Q: The target is a bacterial putative toxin-antitoxin system toxin component of the PIN family: MYICYHLLMKIVIDTSVWISALITKDSKARELLRLVFQGKLYPQISEALFREYEDVMKRKKIQNLTPLNQLEQNELFEAYLFTCEWNEIYYMWRPNLKDENDNFVVELAVASGAEALITYNVKDFKNAELIFKHKIITPEDFIKEML

The starting antibody Fv, numbered sequentially along each chain, is: VH: EVKLEESGGGLVQPGGSMKLSCAASGFDLFKALYDWVRQSPEKGLEWVAEIGDKEVPDAIHYAESVKGRFTVSRDDSKSSVYLQMNSLRAEDTGIYYCSGVRGLYWGQGTLVTVSA VL: QVVLTQSPGIMSASPGEKVTITCSASSSVRVIYWFQQKPGTSPKLWIYSTSRLASGVPARFRGSGSGTSYSLTISRMEAEDAATYYCQQRSSYPLTFGGGTKLEIK

A: All structures and binding changes here are computed, and none is confirmed by measurement.

Q: The first mutant pairs heavy Y105H in CDR-H3 with light Y93F in CDR-L3. Heavy Tyr105 grazes target Glu75, and light Tyr93 grazes target Tyr5 and His6. What happens?

A: Predicted binding is stronger, making this the incumbent. Light Phe93 packs against target Tyr5, while heavy His105 has no stable contact and heavy Asp53 loses its salt bridge to target Arg34. Aromatic packing may contribute, but neither mutation is tested alone.

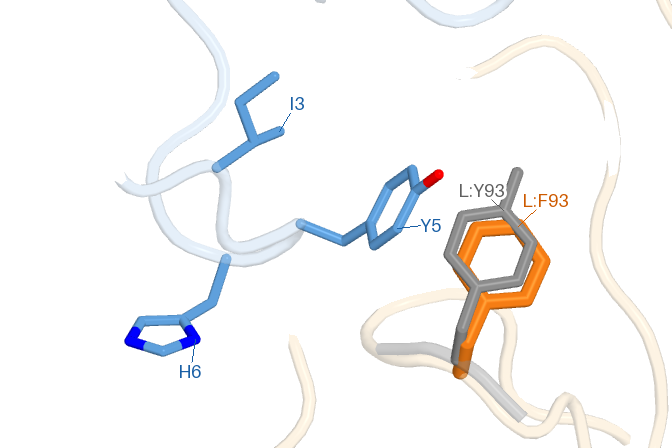
Light Y93F near target Ile3, Tyr5 and His6, with the old side chain gray, the new orange and target residues blue. Dashes in these pictures mark polar contacts in a single prediction; some don't hold up in repeat predictions, and the text doesn't count them.

Q: What about heavy L104I with light Y48I? Heavy Leu104 rests on target Glu78, Ala79 and Phe82, and framework light Tyr48 on target Phe82 and Trp86.

A: The pair is expected to hurt greatly. Heavy Ile104 loses target Glu78, and light Ile48 loses target Trp86. Beta-branched isoleucine may lack the shape or reach these sites need.

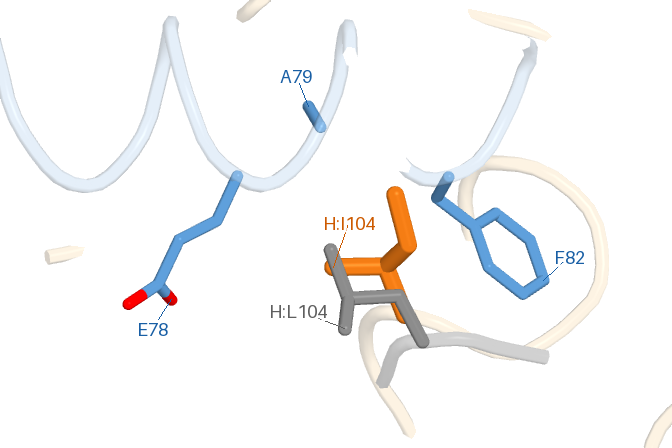
Heavy L104I with target Glu78, Ala79 and Phe82.

Q: Heavy Gly52 in CDR-H2 just brushes target Gln38. How does G52E fare?

A: It is far inferior by the score, and no reliable pose emerges. There is probably no room for a charged side chain here, or the loop needs glycine's flexibility.

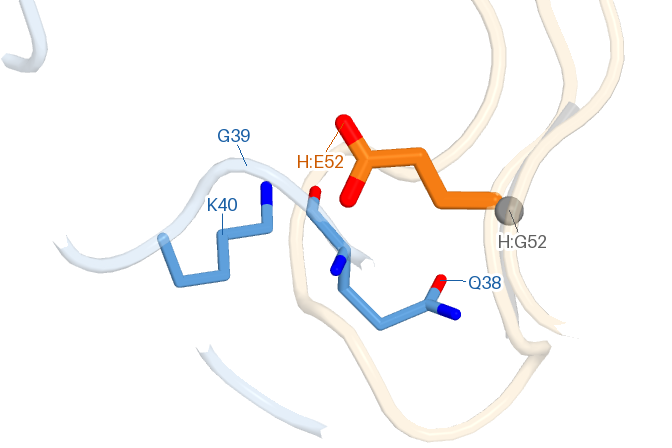
Heavy G52E laid onto the earlier pose, near target Gln38, Gly39 and Lys40.

Q: And heavy G103K with light F93L? Heavy Gly103 skims target Phe82, and light Phe93 lies against target Tyr5.

A: They are expected to reduce affinity. Both new residues keep similar contacts, but heavy Arg102 loses its hydrogen bond to the backbone of target Val36. Lysine may disturb CDR-H3, or leucine may replace the ring poorly.

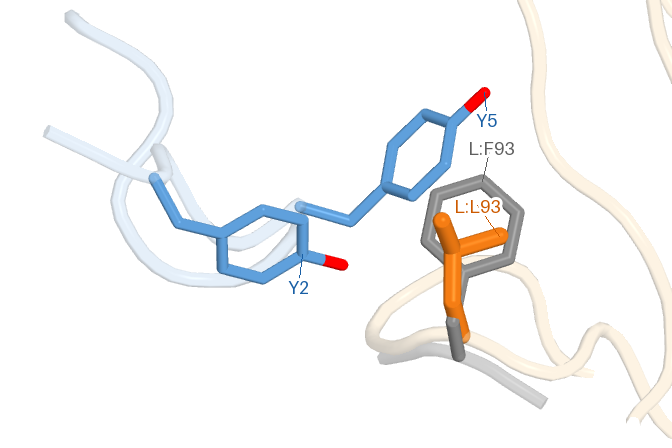
Light F93L with target Tyr2 and Tyr5.

Q: Next come heavy L29I, heavy P57L and light S49I. Heavy Leu29 touches target Leu68 and Leu76. Heavy Pro57 hydrogen-bonds through its backbone to target Lys40, and light Ser49 bonds to the backbone of target Trp86.

A: Predicted binding is much weaker. The pose shifts, bringing heavy Ile29 against target Leu33, Arg34, Phe37 and Leu76. Both hydrogen bonds disappear, as do those from the heavy Lys31 and Asp53 backbones to target Gln38. The new packing apparently cannot replace these polar anchors.

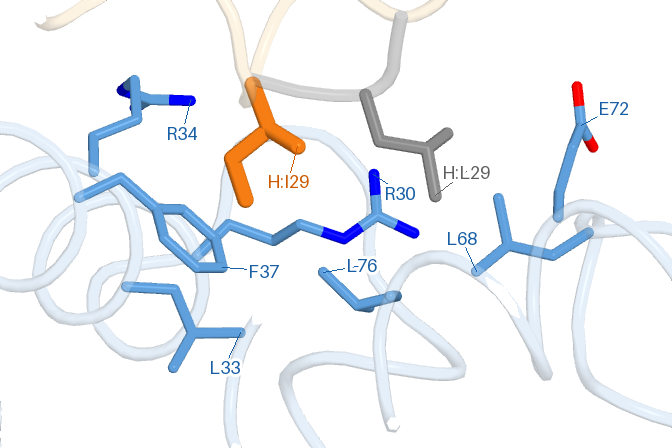
Heavy L29I among target Leu33, Arg34, Phe37, Leu68 and Leu76.

Q: What of heavy P57R, heavy L104F and light Y33K? The old residues contact, respectively, target Lys40, the Glu78, Ala79 and Phe82 patch, and Phe82.

A: This mutant is far inferior by the score, with no dependable pose. Positive charge may be unwelcome beside target Lys40 or Phe82, though the mutations cannot be separated here.

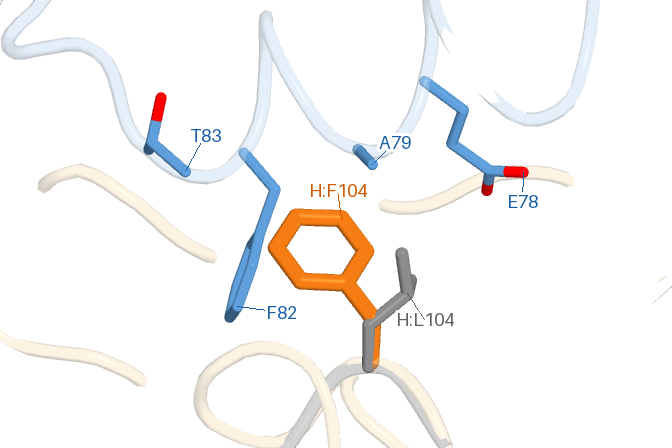
Heavy L104F laid onto the earlier pose, near target Glu78, Ala79, Phe82 and Thr83.

Q: Light Arg52 in CDR-L2 forms a salt bridge with target Glu47 and leans on target Trp86. What does R52W do?

A: It is expected to hurt. Tryptophan still meets target Trp86 but cannot pair with the acid, and light Tyr48 slips off Trp86. Arginine probably suits this site by supplying both charge and packing.

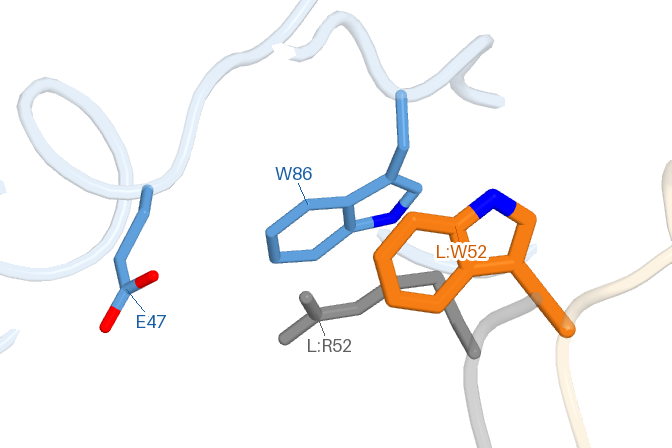
Light R52W with target Glu47 and Trp86.

Q: Heavy Val101 in CDR-H3 sits against target Ala79. How about V101L?

A: Leucine is expected to enhance affinity, and this becomes the incumbent. It packs on target Phe37 and Phe82 instead. The longer side chain likely fills the hydrophobic space between those rings, outweighing the loss of heavy Arg102's hydrogen bond to target Val36.

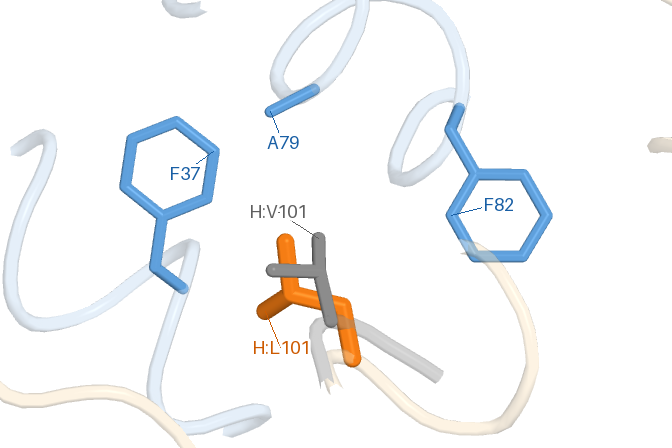
Heavy V101L with target Phe37, Ala79 and Phe82.

Q: Heavy Phe30 in CDR-H1 nestles against target Leu33, Arg34, Phe37 and Leu76. What follows from F30G?

A: Predicted binding is weaker. Glycine only grazes target Arg34, presumably leaving the largely hydrophobic patch between the helices unfilled.

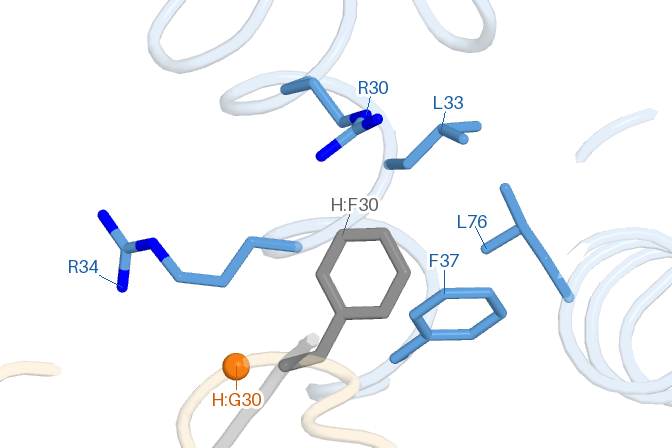
Heavy F30G with target Arg30, Leu33, Arg34, Phe37 and Leu76.

Q: Consider heavy D28L, heavy A32I and light R90N. Heavy Asp28 has no stable contact, heavy Ala32 brushes target Gln38, and light Arg90 rests on target Phe82.

A: Together they are expected to help, giving a new incumbent. Heavy Ile32 lightly touches target Phe37 and Gln38, while heavy Leu28 and light Asn90 make no lasting contact. The contacts do not explain the gain.

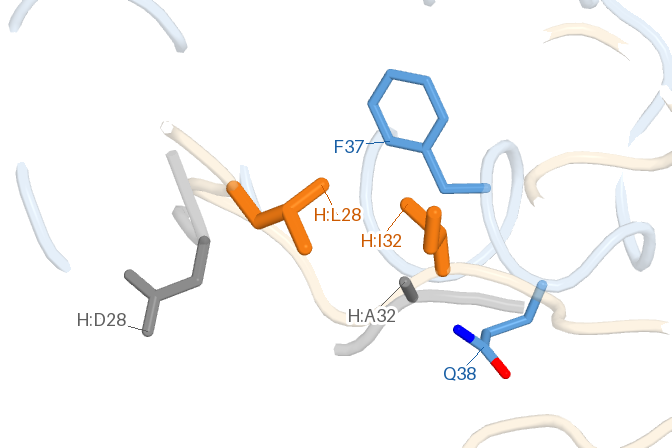
Heavy A32I and D28L, with target Phe37 and Gln38.

Q: Heavy Phe27 in CDR-H1 packs against target Leu68 and Glu72. What about F27H?

A: Expect reduced affinity. Histidine only skims those residues and target Arg30, and heavy Phe30 moves from target Arg30, Leu33 and Arg34 toward Glu75 and Ala79. The smaller, more polar ring probably seats the loop less well.

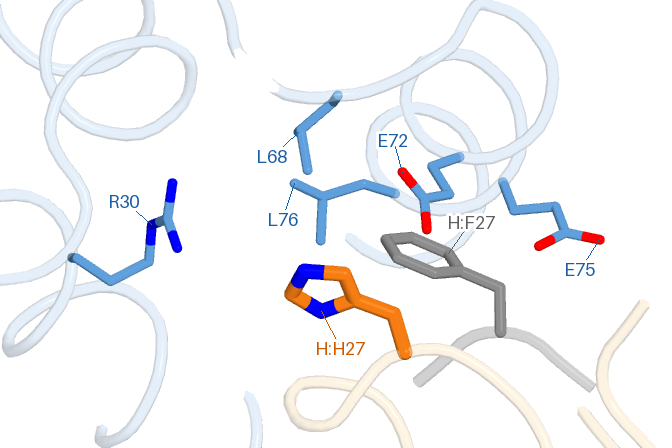
Heavy F27H with target Arg30, Leu68, Glu72, Glu75 and Leu76.

Q: Heavy Leu104 now touches target Ala79 and Phe82. How does L104F fare alone?

A: Predicted binding is about the same, so leucine stays. Phenylalanine keeps both contacts and adds target Glu78. Since the ring is tolerated here, the earlier mutant containing it probably suffered from its other mutations, although the background differs.

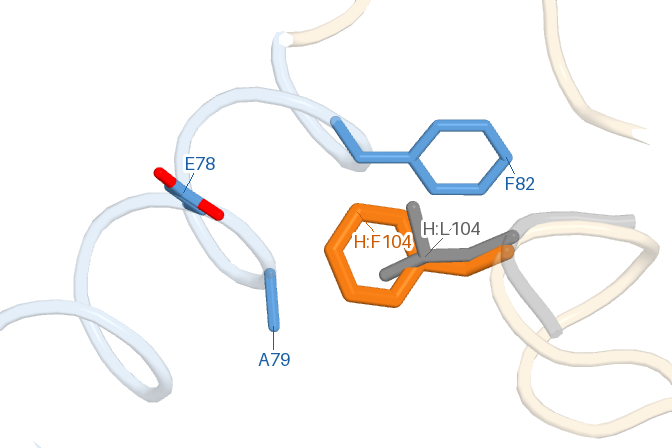
Heavy L104F with target Glu78, Ala79 and Phe82.

Q: What about heavy I32W, V56H and G103F? Ile32 grazes target Phe37 and Gln38, Val56 packs on target Lys40, and Gly103 brushes target Phe82.

A: The trio is expected to hurt badly. Heavy Trp32 reaches target Leu33, Arg34 and Phe37, heavy His56 moves to target Arg34 and Gln38, and heavy Phe103 finds no steady partner. Backbone hydrogen bonds from heavy Glu1 to target Glu75 and heavy Asp58 to target Lys40 vanish, and heavy Leu101 leaves target Phe82. The added bulk may displace these anchors.

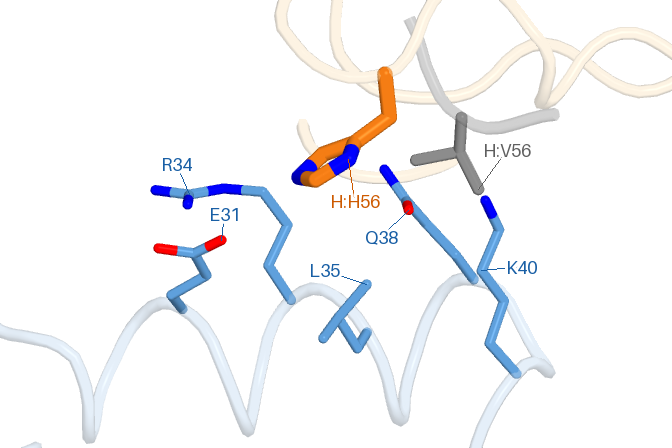
Heavy V56H near target Arg34, Gln38 and Lys40.

Q: Heavy Lys54 in CDR-H2 has no stable target contact. What does K54P do?

A: It is level by the score and is not kept. Proline also stays clear of the target, and the loop seems to accept its rigidity.

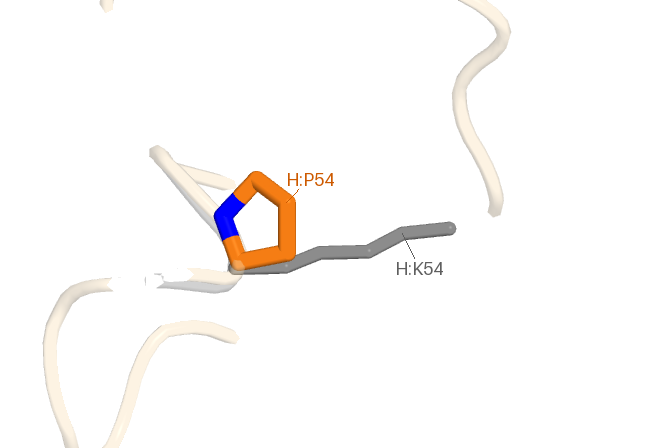
Heavy K54P, with no target residue close enough to draw.

Q: And heavy L104N with light S49T? Heavy Leu104 covers target Ala79 and Phe82, while light Ser49 packs on target Trp86 and bonds to its backbone.

A: Predicted binding is weaker. Light Thr49 still packs on and hydrogen-bonds to target Trp86, adding Cys84, but heavy Asn104 retains only target Phe82. A polar amide on this hydrophobic patch is a plausible cause, though it is not isolated.

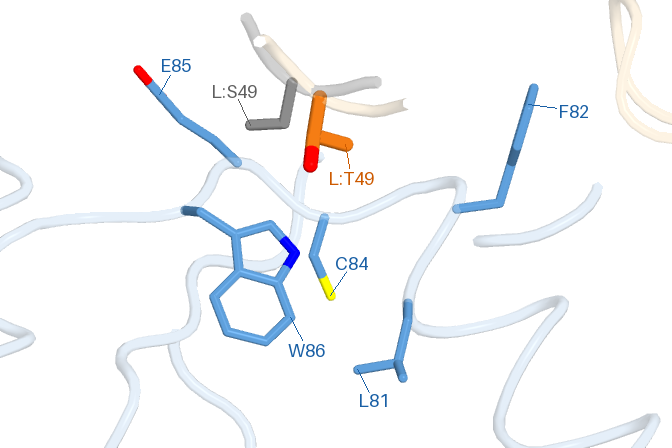
Light S49T near target Cys84, Glu85 and Trp86.

Q: Heavy Lys31 in CDR-H1 hydrogen-bonds through its backbone to target Gln38. How about K31R?

A: Expected affinity is essentially unchanged, and the incumbent stands. Arginine keeps the bond, as suits a contact made by the main chain.

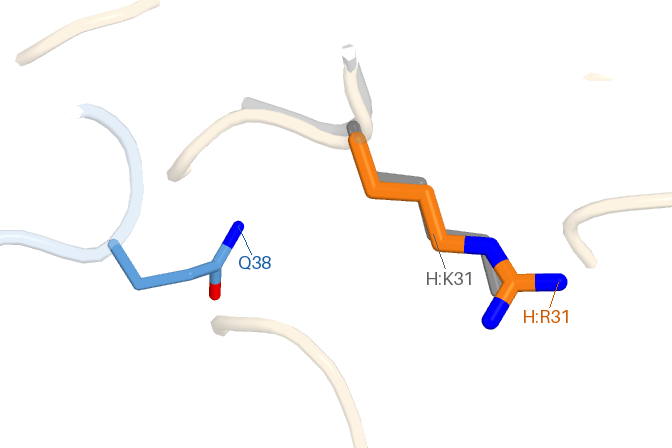
Heavy K31R with target Gln38.

Q: Which design is best overall?

A: The one carrying heavy D28L, A32I, V101L and Y105H with light R90N and Y93F. Its modelled interface is confident, and its predicted binding is much stronger than the start's: VH: EVKLEESGGGLVQPGGSMKLSCAASGFLLFKILYDWVRQSPEKGLEWVAEIGDKEVPDAIHYAESVKGRFTVSRDDSKSSVYLQMNSLRAEDTGIYYCSGLRGLHWGQGTLVTVSA VL: QVVLTQSPGIMSASPGEKVTITCSASSSVRVIYWFQQKPGTSPKLWIYSTSRLASGVPARFRGSGSGTSYSLTISRMEAEDAATYYCQQNSSFPLTFGGGTKLEIK

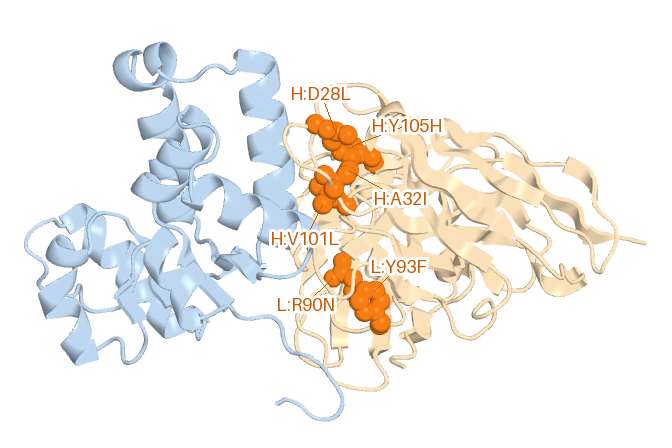
The final complex, target pale blue and binder pale orange, with side chains that differ from the start as orange spheres.

Q: What does this target want from a binder?

A: The predictions favor hydrophobic side chains fitted to its helices: phenylalanine at heavy 27 against target Leu68 and Glu72, phenylalanine at heavy 30 against target Leu33, Phe37 and Leu76, and leucine at heavy 101 between target Phe37 and Phe82. Heavy 104 accepts leucine or phenylalanine over target Ala79 and Phe82.

Around that core, they favor light Arg52 pairing with target Glu47, and the heavy-chain backbone hydrogen bonds to target Gln38, Lys40 and Glu75. Light Tyr48 and Ser49 at target Trp86 and heavy Gly103 also look worth keeping, though they change only alongside other mutations.

They disfavor glutamate in place of heavy Gly52, smaller or more polar replacements for the CDR-H1 phenylalanines, and added packing that costs the polar anchors.